# Substitutions in an antibody Fv against a Bacillus oxidoreductase domain

The binder covers a stretch of beta strands and adjoining loops on a molybdenum cofactor oxidoreductase dimerisation domain-containing protein from Bacillus, a surface that mixes hydrophobic side chains with charged ones. All structures and binding effects here are computed, not measured.

Target: MWAVSPNSMIVHPQNGQLIKHEVLDIFGWTWAENPIVSVEVSTDGGENWKEAIVEARKNVEWQKFSFRWLPKSAGEYLIIVRAFDSLGNCQPLTSRRNQVSRAMIFVQNSLDEKNLHPNID

Starting antibody Fv: VH: EVQLVQSGAEVKKPGESLKISCKGSGYTFTDYFIGWVRQMPGKGLEWMGDIVPETGFTYYSEKFKVQVTISADKSISTAYLQWSSLKASDTAMYYCARRPEEQLLNFDYWGQGTLVTVSS VL: DIVMTQTPLSLSVTPGQPASISCRSSQSLANFFDINYLHWYLQKPGQSPQLLIYEASNRFEGVPDRFSGSGSGTDFTLKISRVEAEDVGVYYCMQTLESPSTFGQGTKVEIK

Predicted structure:
Amino acid sequence: MWAVSPNSMIVHPQNGQLIKHEVLDIFGWTWAENPIVSVEVSTDGGENWKEAIVEARKNVEWQKFSFRWLPKSAGEYLIIVRAFDSLGNCQPLTSRRNQVSRAMIFVQNSLDEKNLHPNID
Amino acid sequence: EVQLVQSGAEVKKPGESLKISCKGSGYTFTDYFIGWVRQMPGKGLEWMGDIVPETGFTYYSEKFKVQVTISADKSISTAYLQWSSLKASDTAMYYCARRPEEQLLNFDYWGQGTLVTVSS
Amino acid sequence: DIVMTQTPLSLSVTPGQPASISCRSSQSLANFFDINYLHWYLQKPGQSPQLLIYEASNRFEGVPDRFSGSGSGTDFTLKISRVEAEDVGVYYCMQTLESPSTFGQGTKVEIK
Repeated sequence: MWAVSPNSMIVHPQNGQLIKHEVLDIFGWTWAENPIVSVEVSTDGGENWKEAIVEARKNVEWQKFSFRWLPKSAGEYLIIVRAFDSLGNCQPLTSRRNQVSRAMIFVQNSLDEKNLHPNID
Repeated sequence: EVQLVQSGAEVKKPGESLKISCKGSGYTFTDYFIGWVRQMPGKGLEWMGDIVPETGFTYYSEKFKVQVTISADKSISTAYLQWSSLKASDTAMYYCARRPEEQLLNFDYWGQGTLVTVSS
Repeated sequence: DIVMTQTPLSLSVTPGQPASISCRSSQSLANFFDINYLHWYLQKPGQSPQLLIYEASNRFEGVPDRFSGSGSGTDFTLKISRVEAEDVGVYYCMQTLESPSTFGQGTKVEIK
């Protein structure tokens, strides 16, 4: 009853990060008293969720998660991660110490990349 | 069954424009990226760029980003590779291939290739 | 860019004998989760490439079990336990850890 509730931390991407033109590996840590059995990632601010790969529980260690994603357009993205434990508890969207982990990022298109950071091969 | 069918071989002169096509079938076209890969005669494979058919968003290799334009028309499940002014050095086989939007990003199915020959 | 180096560049094999192809990357292909984003393709004569192995060791659908992949980090190996005539062609490794996706230079496998 007083078990540590599900938590997560995004290690990458960092909040405010500028993404140039590439695959983004969204990754980090999850933890709880009970095993984490599912991790979901949203790239659209919580409207849609997809399953991440999550490490099987080892003893009481934190569990890694990973989600590789290639953005479909330029713009701002709110990345949200939420973890679910084996008892069905999950991170709440707001208003708790264990609320979902968030990172806001900006994806440039190729034209903007050339104008801001020219890289001639 | 998943198929990517490319337009036929092209024989061109330097300075001419060209647009080749890649039509996907047997799957939901907008669920996968389409990439273009060049193979110069007797050489290996080079990634040129990808397109997101749903949005038209493109990812270019730095080597190719000023040399070609990648586009798609999702209403007919077709991706395109085009040059505004061909050079003799553009002589090569050009493949399209699809890759998942997430996780692996490998090329699982490939078109049959389009041979482009540019000579005076 | 991540450089992919294959050895050998050419290999002549007696039918039924094993073959082994090495691929080395200029930096680790393992992500934070220790997944290796290294894939193997076969281009048979006159054909387009076809996927054999993804994520270093997983066979793609329909690929015979005589093909196996192994390795991690910077060193990867494709093995063919018993080479058959239909296995001739050029084998490529490719990485998808970072953009641009890059291929090895290829290994031509022939039957002698």

Numbering is sequential along each chain, not by an antibody scheme. Each mutant is made from, and compared with, the parent sequence, meaning the best design so far.

1. Problem: Heavy-chain Tyr59 touches target His21 and Leu70 and hydrogen-bonds to the Pro71 backbone. Light-chain Phe32 lies against target Phe27, Gly28, Trp29 and Lys64. Could you say whether heavy-chain Tyr59Asn/light-chain Phe32Leu is favourable for binding? Solution: No, it is predicted to be very unfavourable. No reliable pose emerges. Lost aromatic packing is a likely cause, at either site or both.

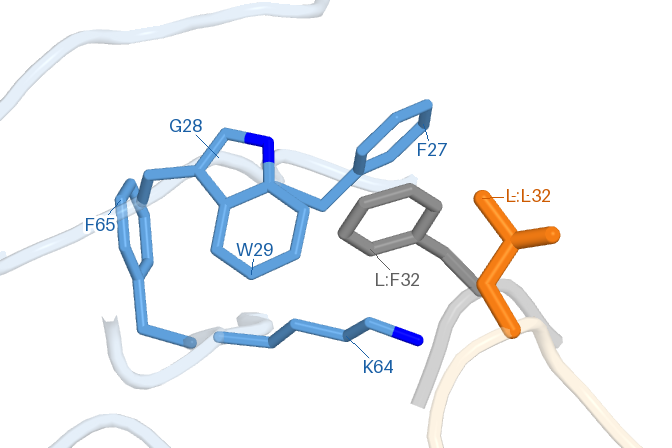
Light-chain Phe32Leu beside target Phe27, Trp29 and Lys64, with the old side chain gray, the new one orange and target residues blue. The close-ups each come from a single predicted structure, whose polar contacts are dashed; the description keeps to bonds found in a majority of the models.

2. Problem: Heavy-chain Glu101 forms a salt bridge with target Lys72 and a backbone hydrogen bond with Leu70, while light-chain Tyr37 rests on target Arg68. Any binding benefit from heavy-chain Glu101Gln/light-chain Tyr37Arg? Solution: None, it is a large predicted liability. The complex becomes uncertain. Removing an acid and adding a base plausibly suits these positive target residues poorly.

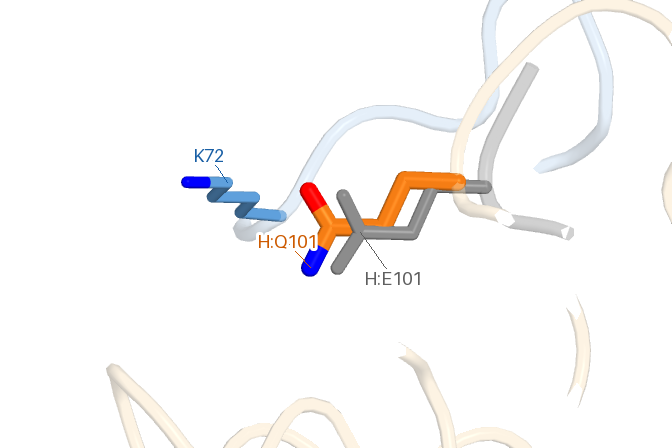
Heavy-chain Glu101Gln beside target Lys72.

3. Problem: Light-chain Tyr37Val removes the ring resting on target Arg68. Is it positive, negative or null for affinity? Solution: Null, by prediction, so the parent sequence stays. Valine only grazes Arg68, light-chain Asn31 loses its hydrogen bond to target Ser66, and heavy-chain Phe33 gains contact with target Lys72. The ring appears dispensable.

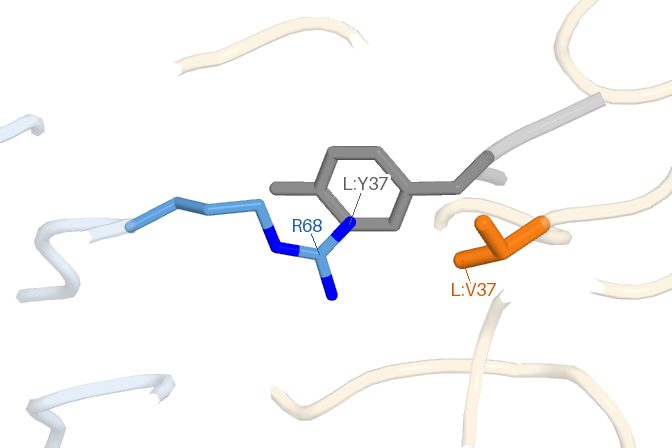
Light-chain Tyr37Val beside target Arg68.

4. Problem: Heavy-chain Glu102 pairs with target Lys50 and touches Phe67, and heavy-chain Leu105 meets target Val23. Is heavy-chain Glu102Tyr/Leu105Asn a better binder, a worse one or equivalent? Solution: A far worse binder, as modelled. Its placement is unclear, but giving up both a salt bridge and a hydrophobic contact could explain the drop.

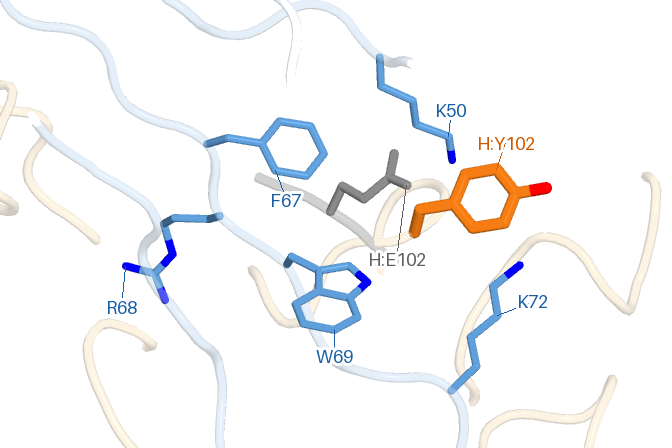
Heavy-chain Glu102Tyr, laid onto the parent sequence's pose, near target Lys50, Phe67 and Trp69.

5. Problem: Heavy-chain Leu105Tyr replaces the leucine against target Val23. Does it tend to improve or spoil binding? Solution: It is predicted to spoil it. No dependable pose shows why, though tyrosine may be too bulky or polar here.

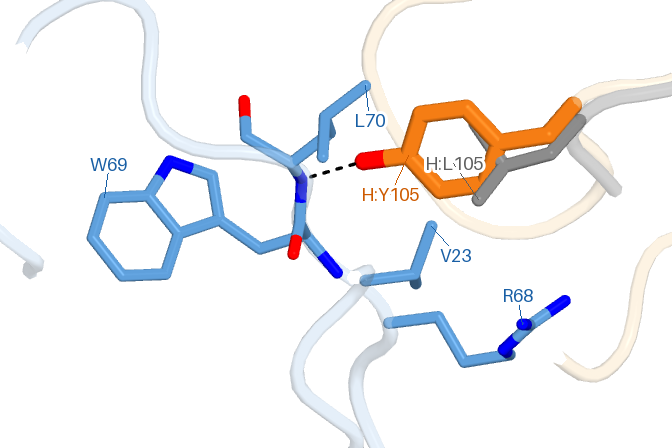
Heavy-chain Leu105Tyr near target Val23 and Leu70.

6. Problem: Light-chain Phe33 contacts target Ile53 to Glu55 and Lys64 to Ser66, while heavy-chain Tyr59 meets target His21, Leu70 and Pro71. Does heavy-chain Tyr59Arg/light-chain Phe33Trp strengthen or weaken the complex? Solution: It greatly weakens the modelled complex. The new contacts are uncertain. Tryptophan may crowd its site, and arginine may fail to replace the tyrosine's packing.

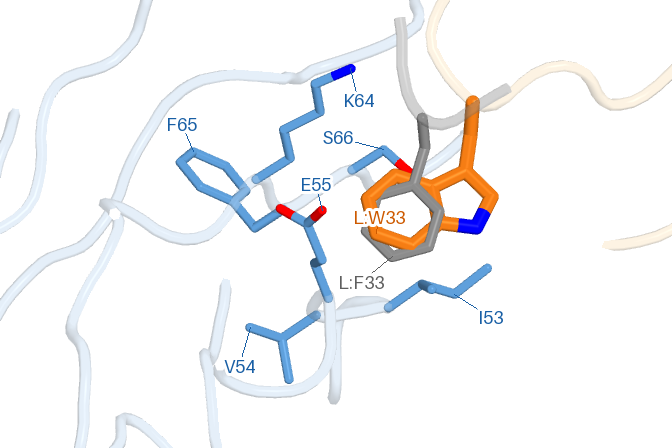
Light-chain Phe33Trp among target Ile53, Glu55, Lys64 and Ser66.

7. Problem: Heavy-chain Tyr59Val/light-chain Phe32Leu replaces the rings against target Leu70 and Trp29, respectively. Is this a favourable change? Solution: No, the prediction is strongly unfavourable. The binder has no convincing pose. Hydrophobicity alone seems insufficient at one or both sites, although neither substitution is tested separately.

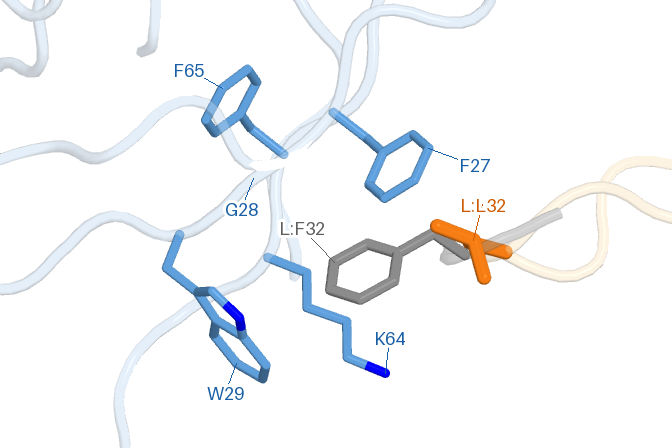
Light-chain Phe32Leu near target Phe27, Gly28, Trp29 and Lys64.

8. Problem: Heavy-chain Thr55 hydrogen-bonds to the backbone of target Lys72, and light-chain Leu97 brushes target Arg68. Any benefit from heavy-chain Thr55His/light-chain Leu97Arg? Solution: None, it is a severe computed liability. The pose is unresolved. Histidine might break the hydrogen bond, and the new arginine might repel target Arg68.

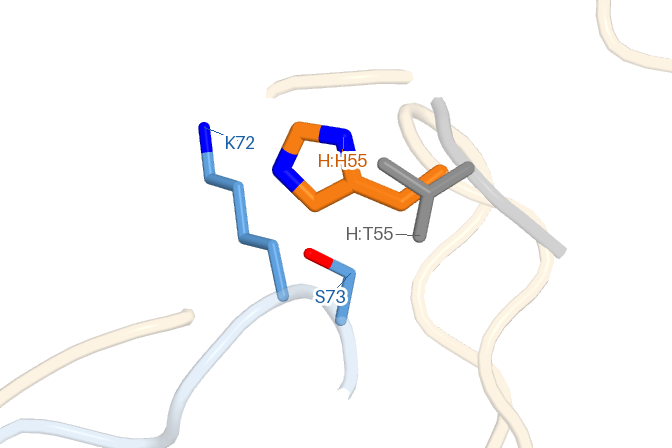
Heavy-chain Thr55His, laid onto the parent sequence's pose, beside target Lys72 and Ser73.

9. Problem: Heavy-chain Phe57 covers target Lys72, Ser73, Ala74 and Asn109. How would you rate heavy-chain Phe57Ser for affinity? Solution: Strongly negative, by prediction. No trustworthy pose remains. This single substitution suggests that the target loop needs a broad nonpolar partner, which serine cannot supply.

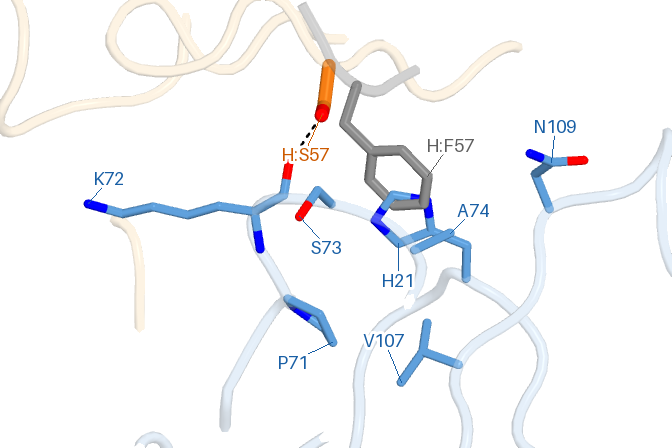
Heavy-chain Phe57Ser near target Lys72, Ser73, Ala74 and Asn109.

10. Problem: Light-chain Phe33 sits against target Ile53 to Glu55 and Lys64 to Ser66. Is light-chain Phe33Leu better, worse or equivalent? Solution: A far better predicted binder, which becomes the parent sequence. Leucine keeps all those contacts except target Val54. The contacts alone do not explain the gain, but a smaller side chain may fit more comfortably.

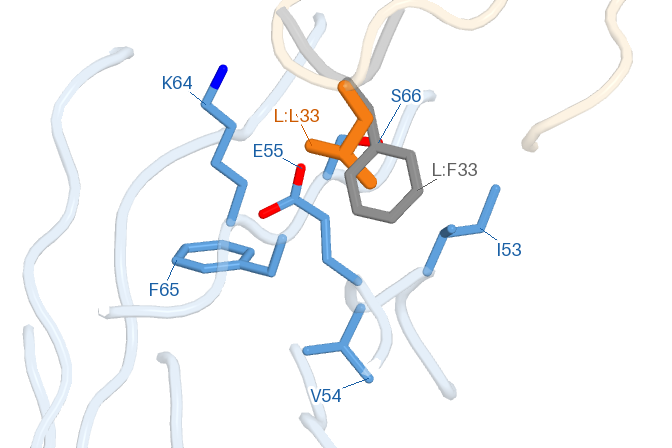
Light-chain Phe33Leu among target Ile53, Val54, Glu55 and Phe65.

11. Problem: Heavy-chain Phe57 covers the target's Lys72 loop, while heavy-chain Arg99 scarcely reaches target Glu22 and Leu70. Would heavy-chain Phe57Leu/Arg99Asn improve or spoil binding? Solution: It is expected to spoil it badly. The leucine touches only target His21, and the asparagine makes no lasting contact. Light-chain Asn31 gains a hydrogen bond to target Asp25, but heavy-chain Glu54, Glu102 and Gln103 lose interactions with target Lys72, Phe67 and Arg68, respectively. This fits a need for the ring, though the arginine's loss may contribute.

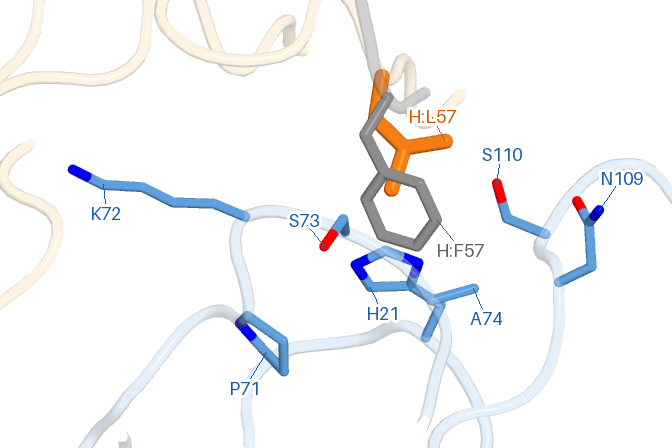
Heavy-chain Phe57Leu near target His21, Lys72 and Ala74.

12. Problem: Light-chain Leu33 contacts target Ile53, Glu55 and Lys64 to Ser66, and light-chain Ile35 also meets Ile53. Does light-chain Leu33Tyr/Ile35Trp strengthen or weaken the complex? Solution: It weakens it sharply in the prediction. Tryptophan still reaches target Ile53, but tyrosine loses Ile53 and Phe65, and heavy-chain Leu105 leaves target Leu70. The added bulk probably fits poorly.

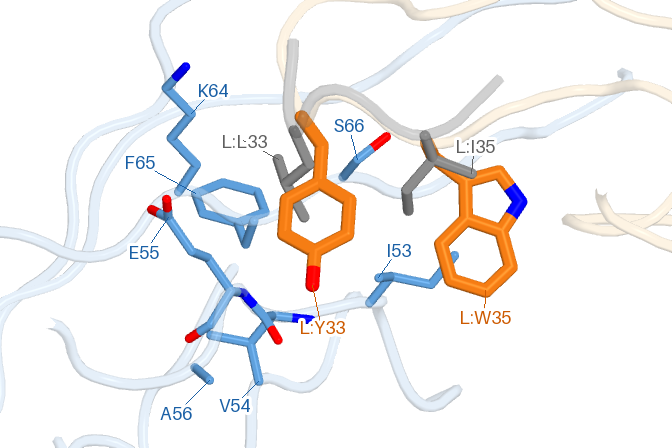
Light-chain Leu33Tyr/Ile35Trp near target Ile53, Glu55 and Phe65.

13. Problem: Heavy-chain Glu54 forms a salt bridge with target Lys72, whereas heavy-chain Gly56 has no stable contact. Is heavy-chain Glu54Arg/Gly56Arg favourable? Solution: No, it is computed to be highly unfavourable. Heavy-chain Arg54 puts a positive charge beside Lys72, and heavy-chain Arg56 merely grazes target Asn119. The pose shifts, with heavy-chain Tyr59 gaining a hydrogen bond to target His21. Repulsion is the likeliest cause.

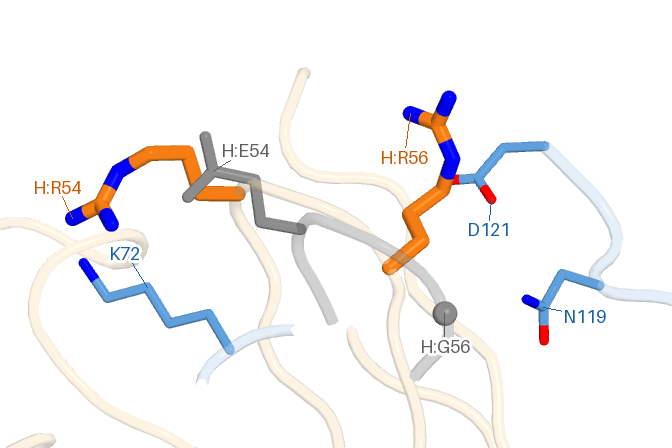
Heavy-chain Glu54Arg/Gly56Arg near target Lys72, Asn119 and Asp121.

14. Problem: Heavy-chain Glu102 pairs with target Lys50 and touches Phe67 and Trp69. The backbone of light-chain Leu97 hydrogen-bonds to target Arg68. Any benefit from heavy-chain Glu102Thr/light-chain Leu97Asp? Solution: None, it is a predicted liability. The packing and backbone bond survive, but threonine cannot form the salt bridge. Heavy-chain Glu101 takes up target Lys50 and stops packing against Lys72, perhaps an incomplete compensation. The aspartate may also carry a cost.

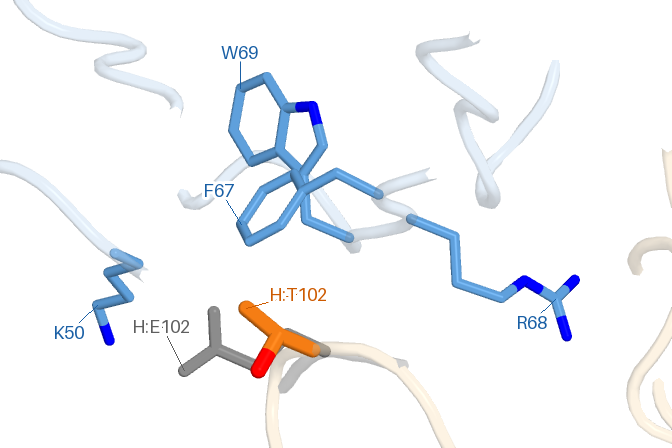
Heavy-chain Glu102Thr near target Lys50, Phe67 and Trp69.

15. Problem: Heavy-chain Leu104 has no consistent target contact, and light-chain Tyr37 rests on target Arg68. How does heavy-chain Leu104Ser/light-chain Tyr37Ser rate for affinity? Solution: Positive, by prediction, and both substitutions enter the parent sequence. The light-chain serine hydrogen-bonds to Arg68, which the heavy-chain serine just brushes. Heavy-chain Glu101 gains a salt bridge with target Lys50, and light-chain Asn31 a hydrogen bond to target Asp25. These polar contacts may help, but neither substitution can be credited alone.

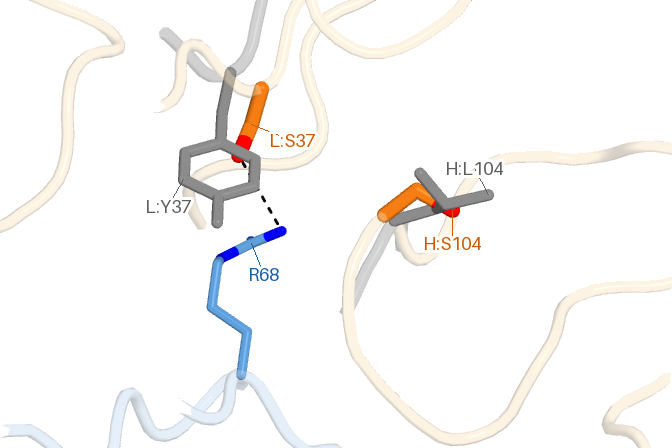
Heavy-chain Leu104Ser/light-chain Tyr37Ser around target Arg68.

16. Problem: Light-chain Ser37 hydrogen-bonds to target Arg68, while light-chain Ser99 lightly touches target Glu22 and Val23. Is light-chain Ser37Tyr/Ser99Leu better, worse or equivalent? Solution: A better binder, as modelled, and it is carried forward. The restored tyrosine lies on Arg68, and leucine settles against target Glu22 and Leu70. Heavy-chain Gln103 loses contact with target Phe67 and a hydrogen bond to the Glu51 backbone. The leucine's added packing is a plausible contributor, though it is not isolated.

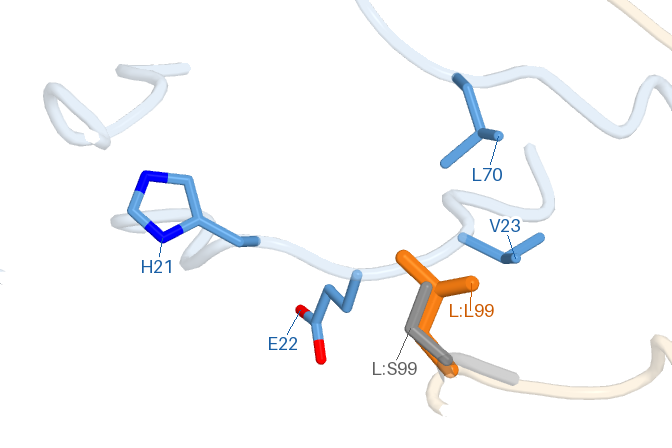
Light-chain Ser99Leu near target Glu22, Val23 and Leu70.

The best design overall carries heavy-chain Leu104Ser and light-chain Phe33Leu/Ser99Leu. It is predicted to bind far better than the start, with a confidently modelled interface.

Final sequence: VH: EVQLVQSGAEVKKPGESLKISCKGSGYTFTDYFIGWVRQMPGKGLEWMGDIVPETGFTYYSEKFKVQVTISADKSISTAYLQWSSLKASDTAMYYCARRPEEQSLNFDYWGQGTLVTVSS VL: DIVMTQTPLSLSVTPGQPASISCRSSQSLANFLDINYLHWYLQKPGQSPQLLIYEASNRFEGVPDRFSGSGSGTDFTLKISRVEAEDVGVYYCMQTLELPSTFGQGTKVEIK

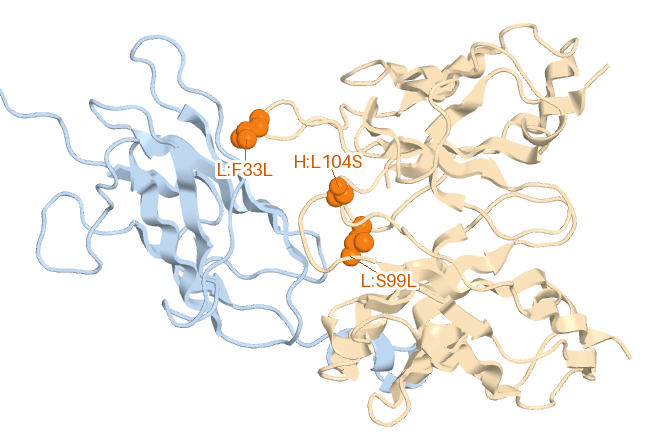
The final complex, with the target pale blue, the binder pale orange and side chains that differ from the start as orange spheres.

Around the target's Lys72 loop, the predictions favour acids and aromatic rings. Heavy-chain Glu54 and Glu101 pair with the lysine, heavy-chain Thr55 bonds to its backbone, and heavy-chain Phe57 and Tyr59 cover the loop. Of these, only Phe57 is tested alone.

Along the strands, they favour an acid at heavy-chain 102 for target Lys50, and leucines at heavy-chain 105 and light-chain 99 around target Leu70. Heavy-chain Gln103 pairs backbone to backbone with target Arg68. Light-chain Phe32 supplies a ring against target Phe27 and Trp29, while light-chain 33 does best with a compact leucine, the clearest single gain. Light-chain 37 tolerates varied side chains, and heavy-chain 104 accepts serine.

The predictions argue against adding positive charge near target Lys72 or Arg68, removing the rings at heavy-chain 57 and 59 or light-chain 32, and placing bulky aromatics at light-chain 33 or heavy-chain 105. Several of these warnings rest on paired substitutions and are correspondingly less certain.